Shaping a minibinder against a cupin

A tryptophan, with a broad aromatic ring that can also donate a hydrogen bond, is the most distinctive residue of the site explored here. It belongs to a cupin from Hyphomicrobiales, the target of a 63-residue helical minibinder. Every structure and every verdict on binding below came from computation, and none was measured in an experiment.

The target sequence: MSAAFDVLHLTENATGESHFSQFDLPLKETRFAPPALPFLVSPVMPTKGYVAIRIPVGWVGELHQSPHRQILFCMAGALKVTASDGEVRLVEAGSVWQMEDVQGKGHWSEVPSQVPFDAVILLLDGEA

The starting binder: SDEPKDEFRELIKRLNKYDGSPRGKAVRKEFKKLMQALLKSKDEAEMKELVAQAREKLEELEQ

Structure prediction before any mutation:
Amino acid sequence: MSAAFDVLHLTENATGESHFSQFDLPLKETRFAPPALPFLVSPVMPTKGYVAIRIPVGWVGELHQSPHRQILFCMAGALKVTASDGEVRLVEAGSVWQMEDVQGKGHWSEVPSQVPFDAVILLLDGEA
Amino acid sequence: SDEPKDEFRELIKRLNKYDGSPRGKAVRKEFKKLMQALLKSKDEAEMKELVAQAREKLEELEQ
């Protein structure tokens, strides 16, 4: 199983508390690059761009909303994320994390790893 | 260690069932301040005291 296709999802409930769930990207056998043989491909996800981030060792964040609907791919290090409802997850290399807590109470983050948290974030269109 | 932080997160989960009340909302505001202080603390004794304060507030609410 590839962790890159299991997606950690952070959303908001009706009272604005953030909450973790998980979904899989659907993959279908597709002739994506003819004449190459088919392989498994997800639907195309439009993006507004991407940024690379590095969060330093020992960093502890303030409670904050995600600034946009976005999907994060962790390249190195780890980020321990606490949703406002108290659930916690570890985002580490190979993790894929979609954030949609853009209007409510947000989440806390801290870097527990002995190396910086390196990630690429793709900015998604639309509101959560 | 992560023990005080994990305990605080469990207290937040217990608090969640009171989300529909004004007293529950007031305690949650206090929890926000305590959790922020806990995450920034590097002193284990201070961390344990912050958890104890949160537990006290929650227990008062649960009565």

The starting design could not be placed on the target with confidence. A script chose the mutations, and each variant was built on the running best and compared with it.

The first variant changed the binder's arginine 9 to serine and underperformed in silico. A long, positive side chain in the first helix became a short, neutral one. Neither design had a reliable pose, so no particular contact could account for the difference, and the starting design stayed.

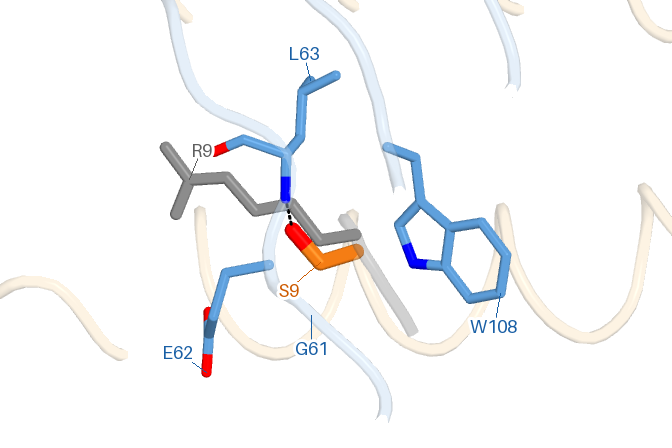
Arginine 9 to serine near the target's Glu62, Leu63 and Trp108, with the old binder laid onto the new pose, the old side chain gray, the new one orange and target residues blue. In every panel, a dashed line is a polar contact in that particular model; only those that persist from model to model count as bonds in the text.

Changing lysine 5 to leucine and glutamine 36 to leucine also underperformed the start. These mutations put greasy side chains in place of polar ones in the first and second helices. The binder's placement remained uncertain, leaving no contacts to interpret, and both were dropped.

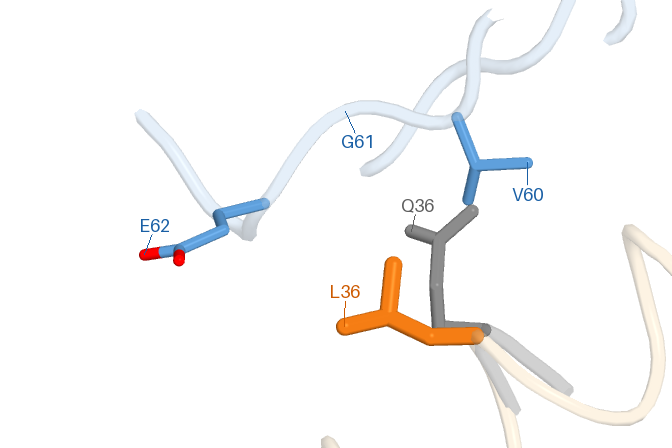
Glutamine 36 to leucine near the target's Val60, Gly61 and Glu62, with the old binder laid onto the new pose.

Next came aspartate 2 to glutamate, arginine 28 to aspartate and lysine 32 to glutamate, which together outperformed the start in silico. A defined pose now emerged. In the first helix, the binder's Glu2 formed a salt bridge with the target's Lys80. In the second, Asp28 paired with the target's Lys105, and Glu32 rested against the target's Leu63. Removing positive charge from this helix may have eased its approach to Lys105, though no mutation could be credited alone. All three were carried forward.

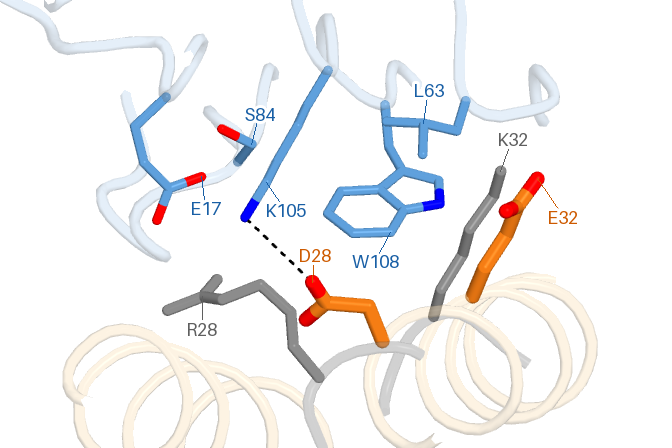
Lysine 32 to glutamate and arginine 28 to aspartate, with the target's Glu17, Leu63, Lys105 and Trp108.

Glutamine 36 to asparagine, by itself, outperformed the running best by a wide margin. In the second helix, the glutamine had simply leaned on the target's Glu62. Asparagine kept that contact and added hydrogen bonds to the target's Trp108 and the backbone of its Leu63, while the binder's Lys40 also came to rest against Glu62. The two amides differ only in length, so the shorter one probably held its polar atoms at a better distance from these partners. Asn36 was kept.

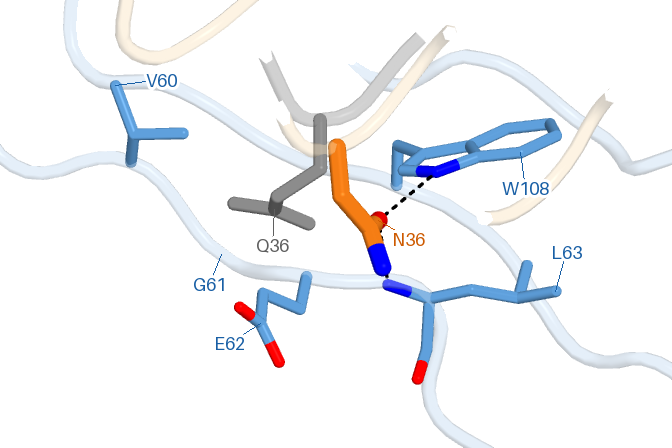
Glutamine 36 to asparagine among the target's Glu62, Leu63 and Trp108.

A variant combining arginine 9 to serine, asparagine 16 to histidine and methionine 35 to leucine badly underperformed in silico, and its pose became unreliable. All three original residues had been in the interface. Arg9 had lain across the target's Thr82 and Val88, hydrogen bonding to Thr82 and forming a salt bridge with Glu110, despite the like charge of the target's Lys80 nearby. Asn16 had hydrogen bonded to the target's Glu17 and the backbone of Asp85, and Met35 had touched the target's Trp108. Serine lacks arginine's reach and charge, a plausible cause, but the other mutations could have contributed. None was kept.

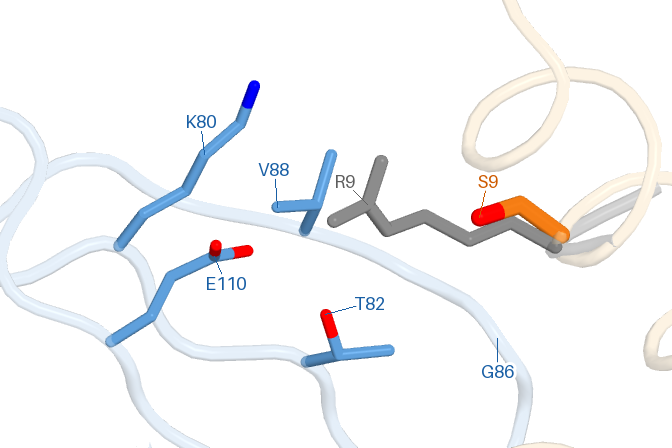
Arginine 9 to serine by the target's Lys80, Thr82, Val88 and Glu110, with the variant laid onto the earlier design's pose.

Glutamate 2 to leucine, isoleucine 12 to lysine and leucine 39 to tryptophan together underperformed by a large margin, again leaving no trustworthy placement. Leucine could not replace Glu2's salt bridge to the target's Lys80. Ile12 had nestled against the target's Asp85, Gly86 and Trp108, and Leu39 against its Val60 and Trp108. Adding charge on one side of that ring and bulk on the other may have spoiled the fit. The variant was discarded.

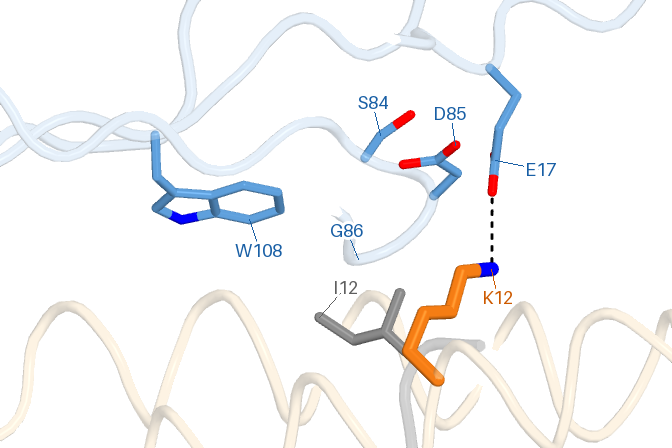
Isoleucine 12 to lysine beside the target's Asp85, Gly86 and Trp108.

With aspartate 28 to lysine and glutamine 53 to glutamate, the next variant outperformed the running best in silico. Position 28 gave up its salt bridge to the target's Lys105 for one to the target's Glu17, and gained a hydrogen bond to the backbone of Ser84. The binder's Glu32 took over the pairing with Lys105 and settled against the target's Trp108. The binder's Asn16 lost its hydrogen bond to Glu17 but drew against the target's Asp85, while the binder's Asp19 let go of the target's Thr15 and Lys105.

With both an acid and a base within reach, position 28 could evidently find a partner with either charge. The new arrangement was the likelier source of the gain, since position 53 in the third helix made no lasting contact, but the two mutations were not separated. Both were carried forward.

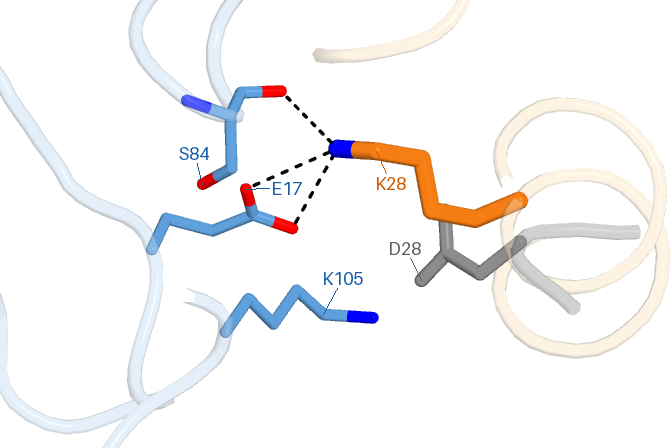
Aspartate 28 to lysine, with the target's Glu17, Ser84 and Lys105.

Pairing glutamate 2 to aspartate with lysine 28 to alanine underperformed heavily. The shorter acid at position 2 still reached the target's Lys80. Alanine, however, lost the links to the target's Glu17 and Ser84, and the binder's Glu32 parted from the target's Lys105 and Trp108. That pattern suggested that Lys28 helped hold its neighbor in place, although the mutation was not tested alone. The running best stood.

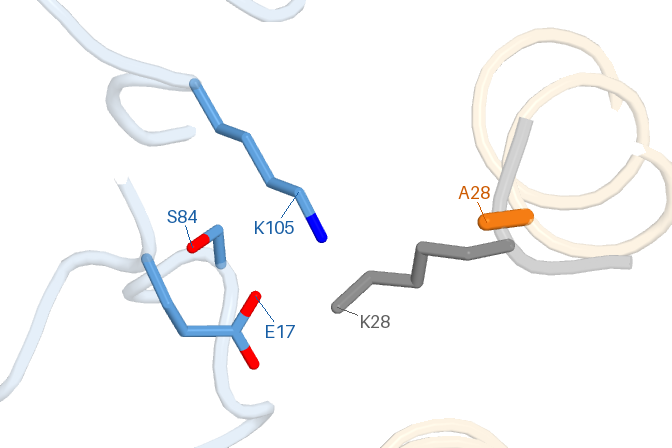
Lysine 28 to alanine, with the target's Glu17, Ser84 and Lys105.

Aspartate 19 to asparagine performed about level with the running best in silico. The aspartate, in a binder loop, had no persistent partner, whereas the neutral amide hydrogen bonded to the target's Glu17. An exposed hydrogen bond competes with water, which may be why it brought no clear gain. Asp19 stayed.

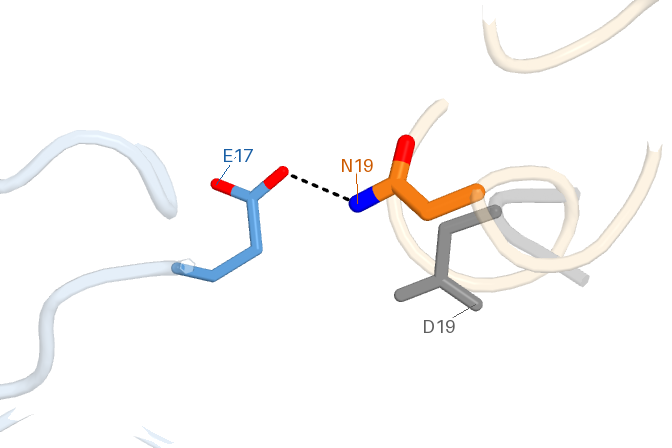
Aspartate 19 to asparagine near the target's Glu17.

Changing the binder's glutamate 60 to alanine underperformed and was dropped. Neither side chain engaged the target from this spot in the third helix. Elsewhere, the binder's Lys28 came close to the like charge of the target's Lys105, and Asn16 slipped off the target's Asp85. Those shifts may have mattered, but how the mutation caused them was unclear.

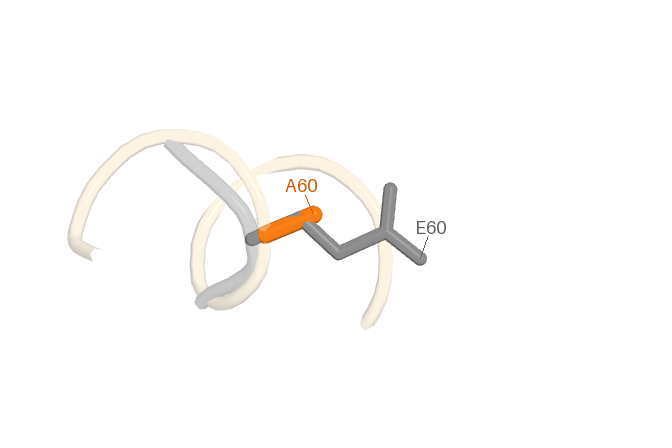
Glutamate 60 to alanine in the binder, with no target residue close enough to draw.

Lysine 48 to arginine underperformed sharply in silico, despite preserving the charge at a third-helix position away from the target. The interface shifted. The binder's Arg9, Met35 and Leu39 gained contacts with the target's Trp108, Leu63 and Glu62, respectively, while its Ile12, Lys13 and Asn16 lost theirs with the target's Trp108, Gly86 and Asp85. Loosening that stretch of the first helix may have been costly, though the contacts did not explain why it moved. Lys48 was retained.

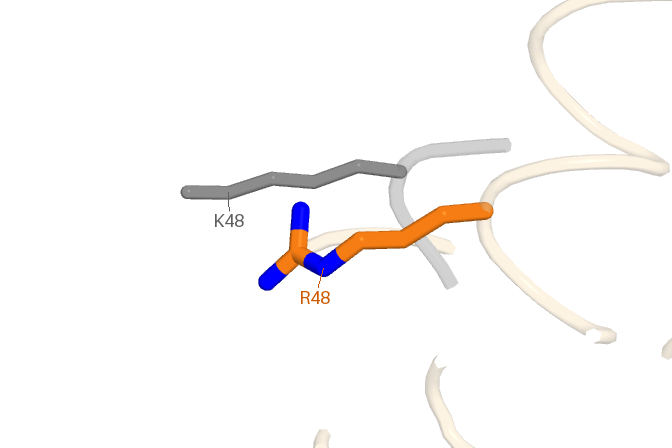
Lysine 48 to arginine, with no target residue close enough to draw.

Aspartate 19 to asparagine returned alongside serine 21 to threonine, and the pair roughly tied the running best. Asn19 hydrogen bonded to the target's Glu17 and also lay against it, while position 21, in the same binder loop, stayed free of the target. Neither mutation was adopted.

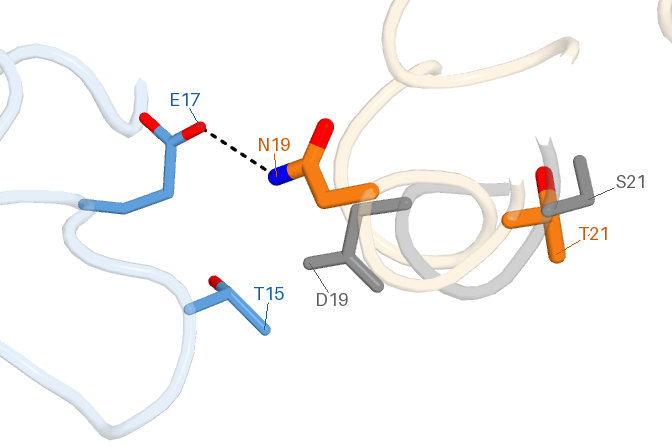
Aspartate 19 to asparagine and serine 21 to threonine near the target's Thr15 and Glu17.

Leucine 34 to arginine with lysine 57 to methionine underperformed severely in silico and left the pose uncertain. Neither original residue, in the second and third helices respectively, had a steady hold on the target, so the contacts offered no explanation. A charge in place of Leu34 might have disturbed the binder's own core. Both mutations were dropped.

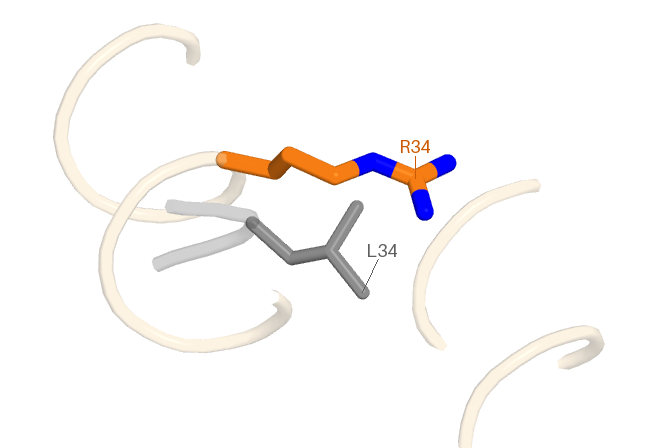
Leucine 34 to arginine, with the variant laid onto the earlier design's pose and no target residue close enough to draw.

Alanine 37 to lysine made no appreciable difference and was not kept. Although it sat next to Asn36 in the binder's second helix, neither side chain engaged the target. Consecutive residues in a helix point in different directions, which probably left room for the lysine.

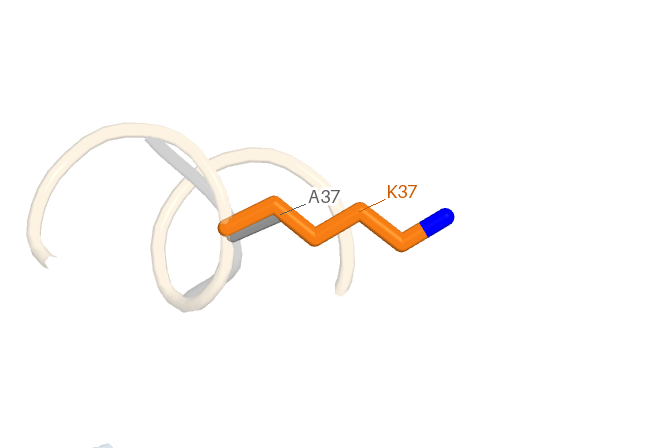
Alanine 37 to lysine, with no target residue close enough to draw.

Aspartate 19 to asparagine, this time with glutamate 56 to alanine, came out about even in silico. The hydrogen bond from Asn19 to the target's Glu17 reappeared, and position 56 in the third helix remained outside the interface. The running best was unchanged.

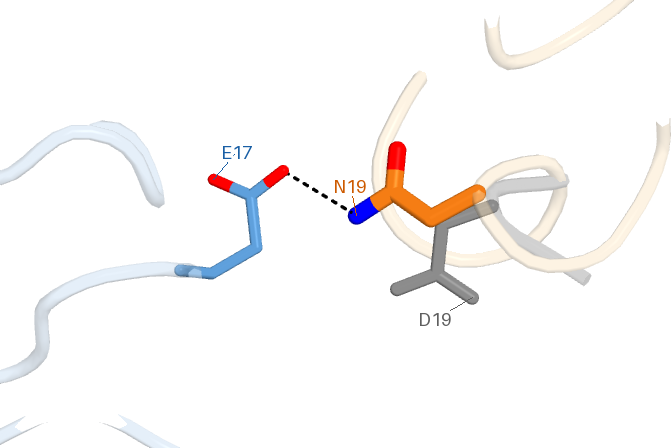
Aspartate 19 to asparagine beside the target's Glu17.

Proline 4 to leucine was likewise on a par with the running best. Near the start of the first helix, where proline is often tolerated, neither residue made a lasting contact with the target. Pro4 stayed.

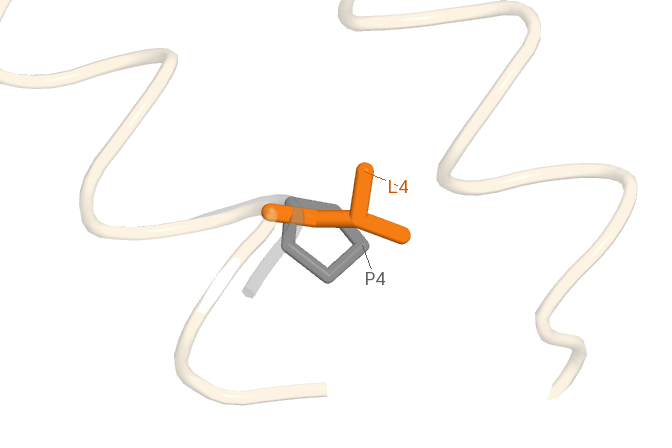
Proline 4 to leucine, with no target residue close enough to draw.

Arginine 9 to isoleucine together with lysine 28 to tyrosine greatly underperformed in silico. Isoleucine touched the target's Gly86 and Val88 but gave up arginine's bonds to Thr82 and Glu110. Tyrosine kept the hydrogen bond to the backbone of the target's Ser84 and lay against its Lys105 and Trp108, but lost the salt bridge to Glu17. The binder's Glu32 also left Lys105 and Trp108, while its Asp19 regained the target's Thr15 and Lys105. The new nonpolar contacts apparently could not make up for the lost charge pairs, and the variant was set aside.

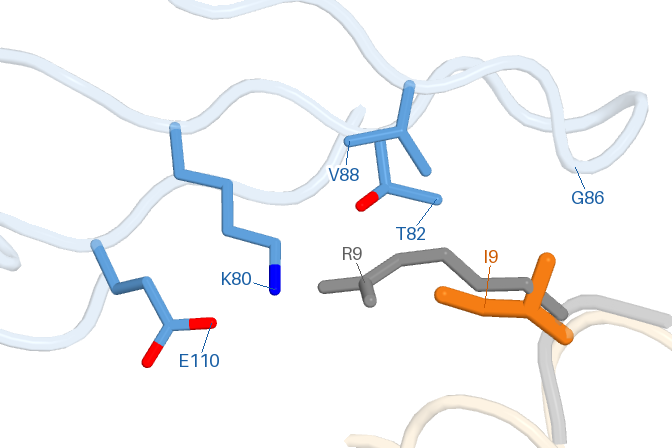
Arginine 9 to isoleucine, with the target's Thr82, Gly86, Val88 and Glu110.

Glutamate 49 to arginine roughly matched the running best and was not adopted. The mutation reversed a charge in the third helix, but neither side chain found a partner on the target.

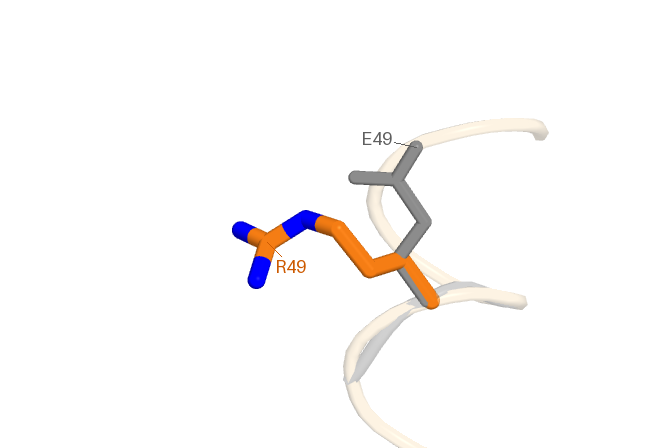
Glutamate 49 to arginine, with no target residue close enough to draw.

The overall best was therefore the seventh variant, which differed from the start by Glu2, Lys28, Glu32, Asn36 and Glu53. It far outperformed the starting design in silico, and its interface was predicted with confidence.

The final binder: SEEPKDEFRELIKRLNKYDGSPRGKAVKKEFEKLMNALLKSKDEAEMKELVAEAREKLEELEQ

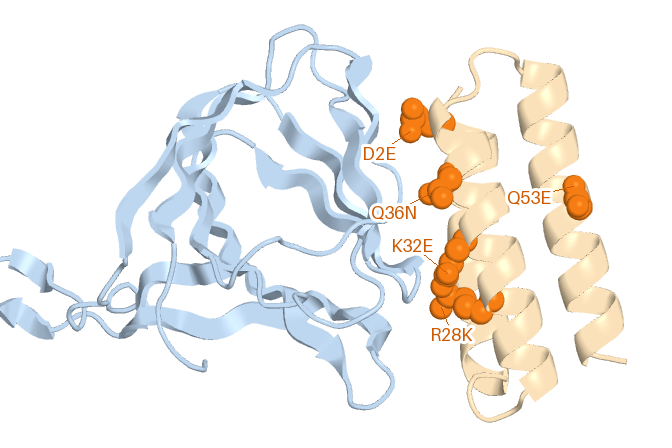
The final complex, with the target pale blue, the binder pale orange and the side chains that differ from the start as orange spheres.

The predictions favored a binder whose first two helices gathered around the target's Trp108. Medium-sized hydrophobic side chains, the binder's Ile12, Met35 and Leu39, met that ring, with Leu39 also covering the target's Val60. The clearest single preference was for a short amide at binder position 36, hydrogen bonding to Trp108 and the backbone of the target's Leu63.

Around that center, the models favored complementary charges. In the first helix, an acid at position 2 met the target's Lys80, Lys5 and Arg9 paired with the target's Glu110, and Lys13 and Asn16 lay along the target's loop at Gly86 and Asp85. In the second, Lys28 reached the target's Glu17 and Ser84, Glu32 its Lys105, and Lys40 its Glu62.

The predictions argued against removing the positive charge at binder position 9 or 28, and against adding charge at 12 or bulk at 39, although most of that evidence came from combined mutations. An extra hydrogen bond from position 19 brought no predicted benefit. Positions outside the interface still called for care, since mutations at 48 and 60, and at 34 and 57 together, all worsened predicted binding.